# Mutating an antibody Fv against a gammaproteobacterial GTP-binding protein

The target is a GTP-binding protein from Gammaproteobacteria, and the sequence used here may be a single domain of it.

Target sequence: MSVEHHDLAHEFPELKDRIHDLKMNDAHFRKLFEAYHELTREIENMENEVSPASTQAEEEAKMRRVHLKDELYRMLTASH

The site is helical and rich in charged side chains, with alanines and leucines between them. The binder is an antibody Fv.

Starting design: VH: QITLKESGPTLVKPTQTLTLTCTFSGFSLSTFGVAVSWIRQPPGKALEWLASIYSSDSKLYNPSLKSRLTVTKDTSKNQVVLTMTNMDPVDTATYYCARELNLALDYWGQGTLVTVSS VL: DIQMTQSPSSLSTSVGDRVTITCRASQDVYKILAWYQQKPGKAPKLLIYDASNLQSGVASRFSGSGSGTDFTFTISSLQPEDVATYFCQQSFGASLTFGQGTKLEIK

Structure prediction before any mutation:
Amino acid sequence: MSVEHHDLAHEFPELKDRIHDLKMNDAHFRKLFEAYHELTREIENMENEVSPASTQAEEEAKMRRVHLKDELYRMLTASH
Amino acid sequence: QITLKESGPTLVKPTQTLTLTCTFSGFSLSTFGVAVSWIRQPPGKALEWLASIYSSDSKLYNPSLKSRLTVTKDTSKNQVVLTMTNMDPVDTATYYCARELNLALDYWGQGTLVTVSS
Amino acid sequence: DIQMTQSPSSLSTSVGDRVTITCRASQDVYKILAWYQQKPGKAPKLLIYDASNLQSGVASRFSGSGSGTDFTFTISSLQPEDVATYFCQQSFGASLTFGQGTKLEIK
């Protein structure tokens, strides 16, 4: 059984064109975007019993994802 | 096993262009989220990040040096190349390449000392 | 750029002692903070990533804590092989920046 990734464009569908633009044109956004998606994959492995982990490790990873998502959102909504 | 190794000249003259090659094995720069970064360390001093190049071909440069730096990659050869123009004696340092994954530098080359002198 | 300030700049202590090194970021880096060990003539070695996660193959006497701007690195019981310089490094920003280092010696 597979778990669907938390894709940034699915979470912010109204910003999908902006997400594409920043992925292509802003290296800092791209760096954090890639880290966010890799972390999302790691969390889904923890949840799916593929890579069982402690409750603390899973909670810390989820908080890290929230912080990355908040910064990505700030970049997406900044005036440029 | 993951390894990185820096190669290039160990002595350059002021104003010359330094070109360093990082050759790595045990991972691919085509893998999502992977980067190779260049870092230098003057003798007895702190580490200074120079540039990073990502599997996506995105590049980040130290803003104080960006006009002098170019980083490129050849994924098929497992190589990353750093070019630094207008070398000066203050640029004398050990130059490292390192793999960046999950926002940390988890594997480093042994470093190469580059001396800039007349 | 995000500046990283380490304290102390040097430290001399005894085998078996608890060692604490701190690192302060000039702005919020969340938990995107790593600690490295560097022995003379060698490249840095990653010890701690994401502020508190121990890198594979690293001894359990090493630990890290903190988030935001204030971070702590701890050696629970100093061993002779731990003599080195220790660096923090943030990777949240567009630039990677390192602390100036803490030289650890045994008296």

Numbering runs sequentially along each chain and follows no antibody scheme. Binder residues always carry VH or VL, and residues without a prefix belong to the target. The structures and binding effects described here may be plausible, but all are computed and none is measured.

At the start, VH lies along the target stretch from A27 to E42. VH Y54, VH L60 and VH L103 gather around K31, while VH F32 rests against E34 and H37. VH S56 hydrogen-bonds to E34, and VH N102 to E42. The CDR-L3 backbone bonds to H28 and K31. On a second helical stretch, VL Y30 touches H67 and VL D50 forms a salt bridge with R64. Each variant is compared with the baseline, the best design up to that point.

## VL F92R

VL F92R outperforms the starting design in silico. In CDR-L3, the phenylalanine leans against E71. Arginine turns that contact into a salt bridge and keeps the backbone hydrogen bond to H28. VL Y30 also gains packing and a hydrogen bond with E71, and VL S91 adds a hydrogen bond to K31. These gains appear to outweigh placing a positive charge near R74. The variant becomes the baseline.

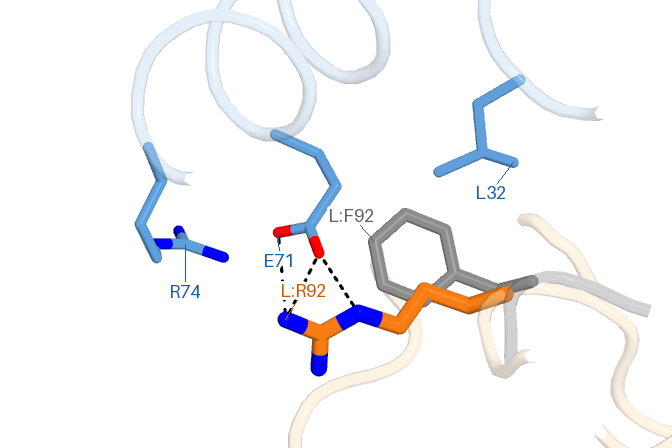
VL F92R is shown with the old side chain in gray, the new one in orange, and target L32, E71 and R74 in blue. Dashes in these pictures mark polar contacts in a single prediction; some don't hold up in repeat predictions, and the text doesn't count them.

## VH Y54L + VH L60V + VL I32L

VH Y54L + VH L60V + VL I32L comes out far behind in the prediction. In the baseline, VH Y54 and VH L60 of CDR-H2 lie against K31, the leucine also covers A27, and VL I32 of CDR-L1 grazes L68. The variant cannot be placed reliably on the target. Shrinking the side chains around K31 may remove needed support, but the three effects cannot be separated. None is kept.

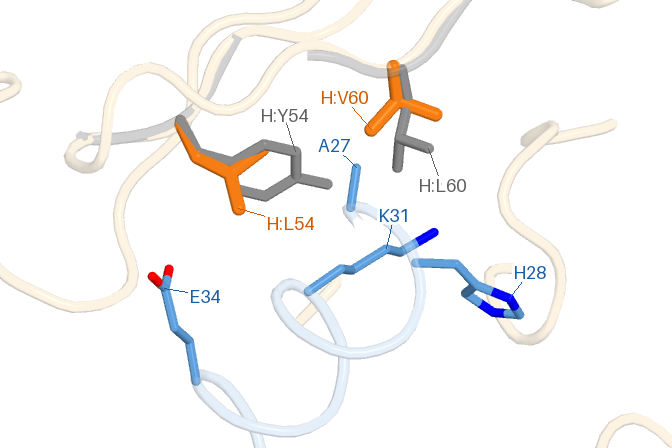
VH L60V and VH Y54L are overlaid on the baseline pose beside target A27, H28, K31 and E34.

## VL I32F

VL I32F is computed to be unfavorable. Where isoleucine hardly reaches L68, the larger ring presses against both H67 and L68. VH N102 gains a backbone hydrogen bond to R64, while VL S91 loses its added hydrogen bond to K31. That loss may contribute, though the contacts do not clearly explain the result. The baseline stands.

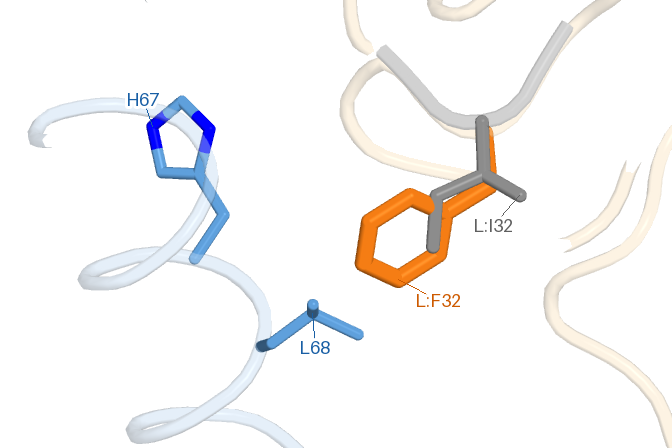
VL I32F is shown with target H67 and L68.

## VH F32K + VH E100Q + VL Y30K

VH F32K + VH E100Q + VL Y30K underperforms badly in silico. Beforehand, VH F32 in CDR-H1 covers E34 and H37, and VH E100 in CDR-H3 skims K31. VL Y30 in CDR-L1 lies against H67 and E71 and hydrogen-bonds to E71 and R74. No trustworthy arrangement emerges for the variant. Trading rings for flexible lysines and removing a negative charge near K31 could each be costly. The set is dropped.

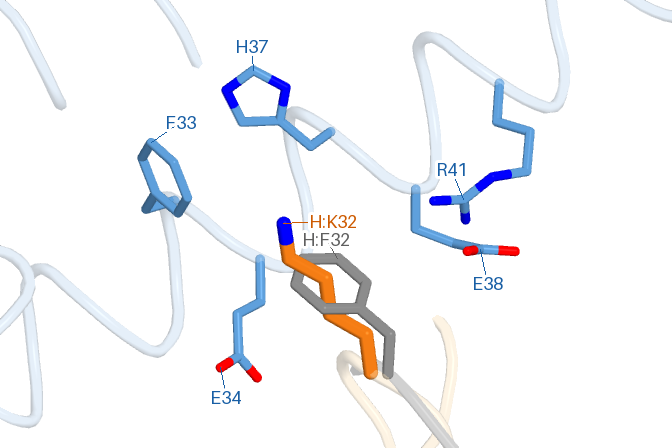
VH F32K is superimposed on the baseline pose near target E34, H37, E38 and R41.

## VH S56R + VL N53P

With VH S56R + VL N53P, the design falls far behind in the prediction. The small VH S56 hydrogen-bonds to E34, and VL N53 in CDR-L2 sits at the fringe of E60 and R64. The variant's placement is too uncertain to show new contacts. Arginine may be too bulky here, or proline may distort the loop carrying VL D50. Neither is carried forward.

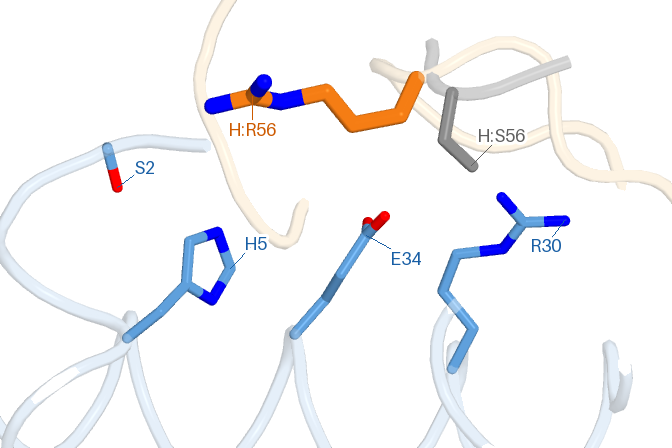
VH S56R appears with target S2, H5, R30 and E34.

## VH L60S

VH L60S is computed to be strongly unfavorable. Leucine covers A27 and K31, whereas the serine variant yields no dependable model of the complex. A small polar group probably cannot replace leucine against an alanine methyl and the hydrocarbon stem of a lysine. Leucine stays.

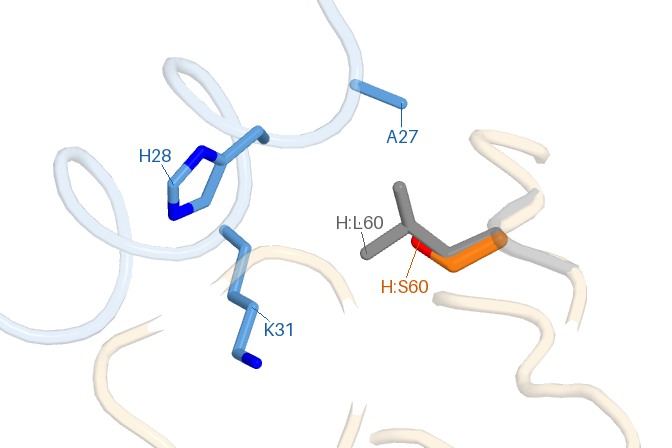
VH L60S is laid onto the baseline pose next to target A27, H28 and K31.

## VL S91N

VL S91N comes out about level with the baseline in the prediction. Asparagine preserves the serine's hydrogen bonding to K31 and adds packing against it, while VL G93 gains a backbone hydrogen bond to H28. The position seems to accept either small polar side chain, but the extra contacts bring no clear advantage. The baseline is unchanged.

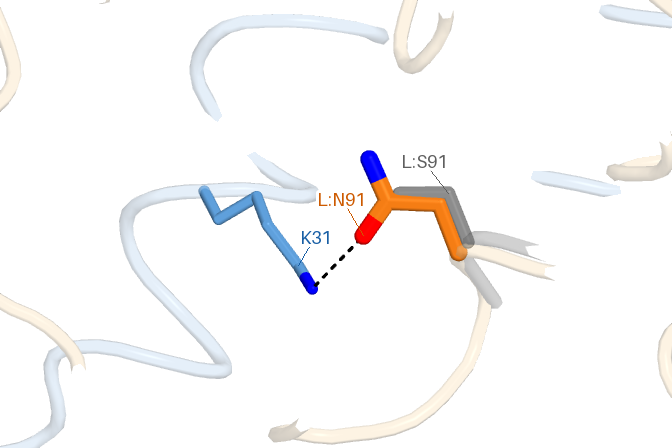
VL S91N is shown beside target K31.

## VH S55R

VH S55R underperforms in silico. Serine and arginine alike make only glancing contact with E34 from CDR-H2, and no salt bridge forms despite the opposite charges. The contacts leave the decline unexplained, and the mutation is discarded.

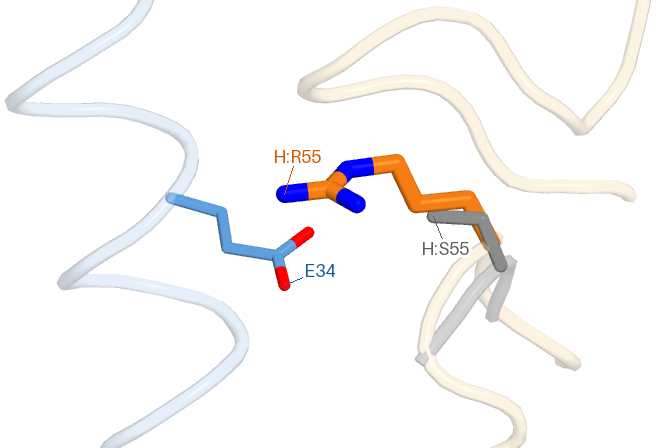
VH S55R is drawn with target E34.

## VH F32T

For VH F32T, the computed effect is roughly neutral. Threonine retains the packing against E34 and gives up H37, which suggests that the ring's reach to H37 matters little in this baseline. Phenylalanine remains.

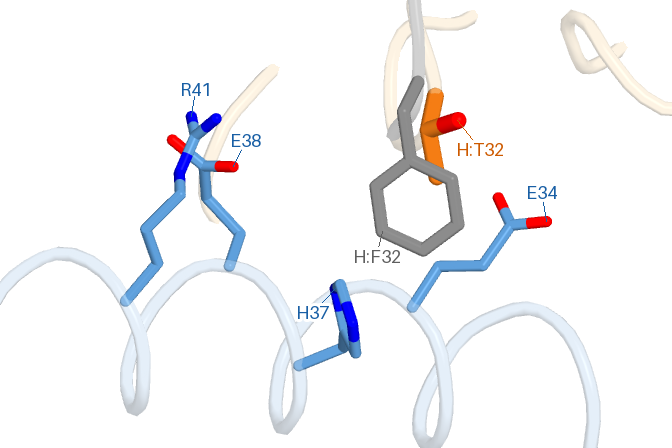
VH F32T is shown alongside target E34, H37, E38 and R41.

## VH G33A + VL S91N

VH G33A + VL S91N comes out ahead in the prediction. In CDR-H1, glycine scarcely meets E34, whereas alanine settles against it. VL N91 packs against K31 and hydrogen-bonds to it, although the backbone bond made by serine is absent in this model. VH S56 gains packing and a hydrogen bond with R30.

Because VL S91N alone is neutral on the same baseline, the gain probably depends on the added methyl of VH A33, either by itself or together with the asparagine. Both mutations join VL F92R in the baseline.

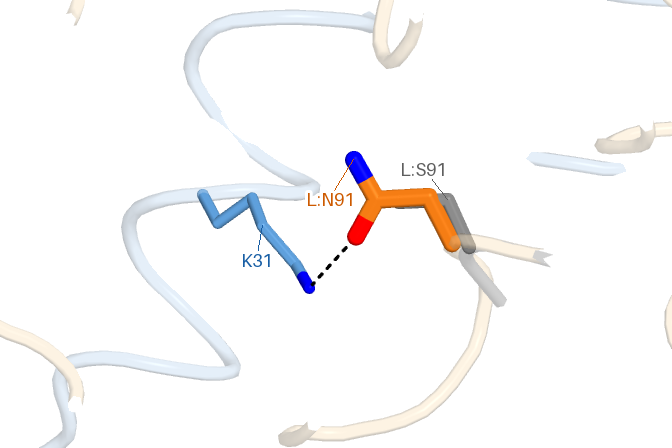
The VL S91N mutation of this pair is shown with target K31.

## VH L101Y + VL I32F + VL R92F

VH L101Y + VL I32F + VL R92F is computed to be favorable. In CDR-H3, leucine only brushes E38. Tyrosine lies against it and hydrogen-bonds to E38 and E42, a sensible match for an acidic patch. VL F32 replaces a marginal touch on L68 with packing against R64 and L68, and VL K31 now meets R64 too.

Restoring VL F92 exchanges the E71 salt bridge for packing against target L32 and E71. It also removes the like charge near R74 and keeps the backbone bond to H28. VL Y30 loses its hold on E71.

The tyrosine is a tempting explanation, since VL I32F alone is unfavorable earlier and VL R92F undoes a gain. However, no variant isolates it, and the VL rings may behave differently together. All three mutations enter the baseline.

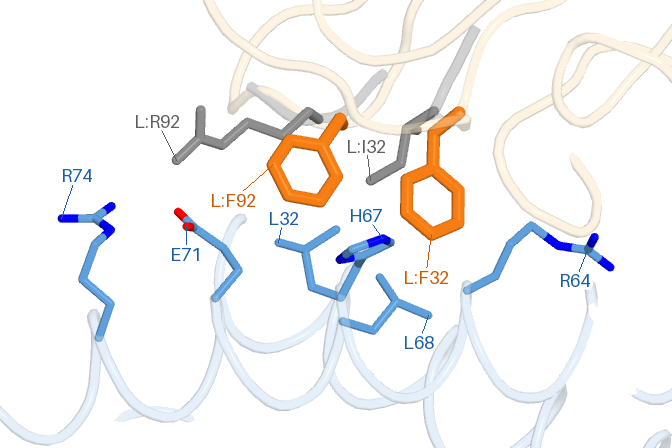
VL R92F and VL I32F are shown among target L32, R64, H67, L68, E71 and R74.

## VL F32M

VL F32M underperforms by a wide margin in silico. Methionine keeps the contact with L68 but not R64, and VL K31 also loses R64. A new hydrogen bond from VL Y30 to R74 apparently does not compensate. In this background, a flat ring seems to support R64 better than a flexible chain does, and VL F32 is retained.

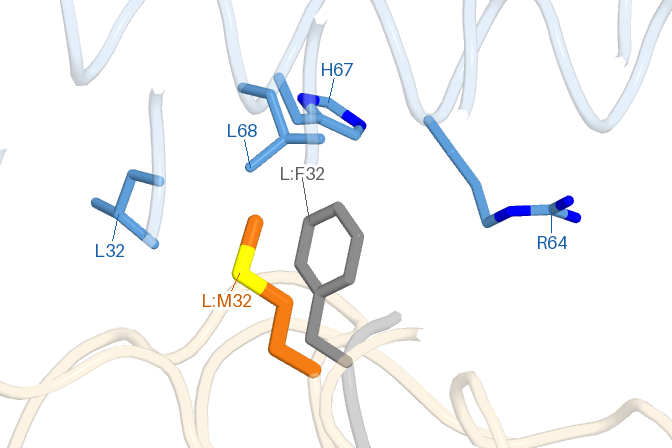
VL F32M appears with target L32, R64, H67 and L68.

## VH L60E

The prediction puts VH L60E far behind the baseline. Leucine's packing against A27 and K31 gives way to a complex that cannot be modelled with confidence. Glutamate might look like a partner for K31, but as with serine, the result suggests that this spot needs nonpolar surface. The mutation is rejected.

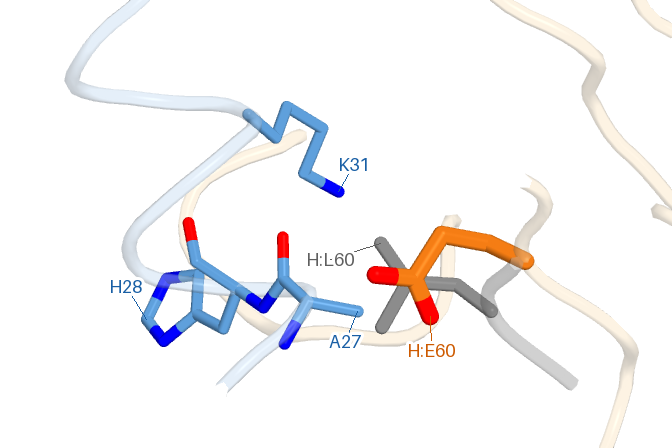
VH L60E is drawn beside target A27, H28 and K31.

## VH F32Y + VL F32E

VH F32Y + VL F32E is computed to be highly unfavorable. In the baseline, VH F32 spans E34, H37 and E38, and VL F32 rests on R64 and L68. The variant has no reliable docked position. Replacing a ring with a charge beside L68 is a likely cost, consistent with VL F32M, though the added VH hydroxyl may also matter. Both phenylalanines stay.

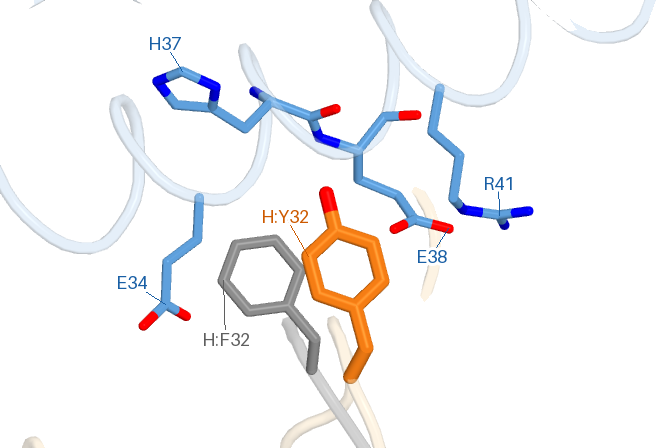
VH F32Y is overlaid on the baseline pose with target E34, H37, E38 and R41.

## VH L60K + VL K31S

VH L60K + VL K31S heavily underperforms in silico. VH K60 still touches A27, but it loses leucine's packing against target K31 and brings a like charge close to it. VL S31 maintains the lysine's contact with R64. The other substitutions at VH L60 make that change the likelier cause, although this pair does not isolate it. Neither is adopted.

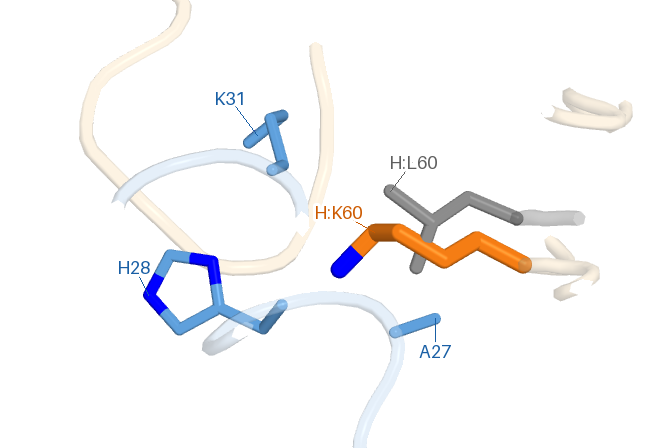
VH L60K is shown near target A27, H28 and K31.

## VH G33A + VH L101Y + VL I32F + VL S91N

The best design overall carries VH G33A + VH L101Y + VL I32F + VL S91N, with VL F92 back as it began. It comes out far ahead of the starting design in the prediction, and its interface is modelled with confidence.

Final design: VH: QITLKESGPTLVKPTQTLTLTCTFSGFSLSTFAVAVSWIRQPPGKALEWLASIYSSDSKLYNPSLKSRLTVTKDTSKNQVVLTMTNMDPVDTATYYCAREYNLALDYWGQGTLVTVSS VL: DIQMTQSPSSLSTSVGDRVTITCRASQDVYKFLAWYQQKPGKAPKLLIYDASNLQSGVASRFSGSGSGTDFTFTISSLQPEDVATYFCQQNFGASLTFGQGTKLEIK

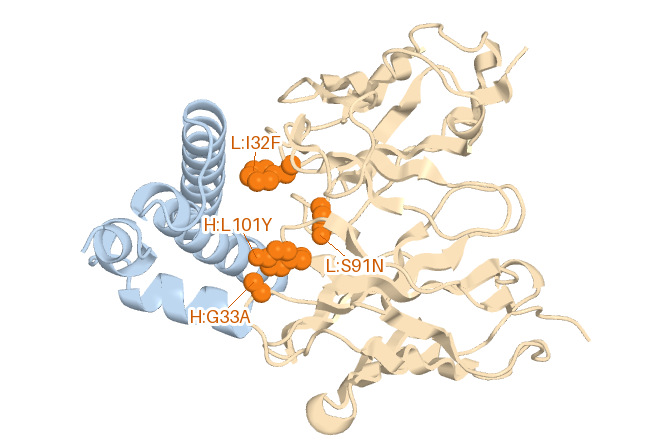
The whole final complex shows the target in pale blue, the binder in pale orange, and side chains that differ from the start as orange spheres.

## What this target wants from a binder

The predictions favor surrounding target K31 with both packing and hydrogen bonds. VH Y54, VH L60 and VH L103 supply aromatic and aliphatic surface, while a small polar residue at VL 91 and the CDR-L3 backbone supply the bonds. That backbone also holds H28.

Along the acidic run of E34, E38 and E42, the favored design uses uncharged side chains: alanine at VH 33 for close packing, and VH S56, VH Y101 and VH N102 for hydrogen bonds. VH 32 accepts phenylalanine or threonine where compared.

On the other helical stretch, VL D50 pairs with R64, and phenylalanine at VL 32 covers R64 and L68, though that ring is favored only in the later background. VL 92 may also depend on context, with arginine ahead at first and phenylalanine present in the best design.

The predictions argue most clearly against polar or charged residues at VH 60 and against giving up the VL 32 ring in the final setting. They also disfavor arginine at VH 55. Apart from VL F92R, every variant that introduces a charged side chain falls behind, so a nearby opposite charge on the target is by itself a poor reason to add one.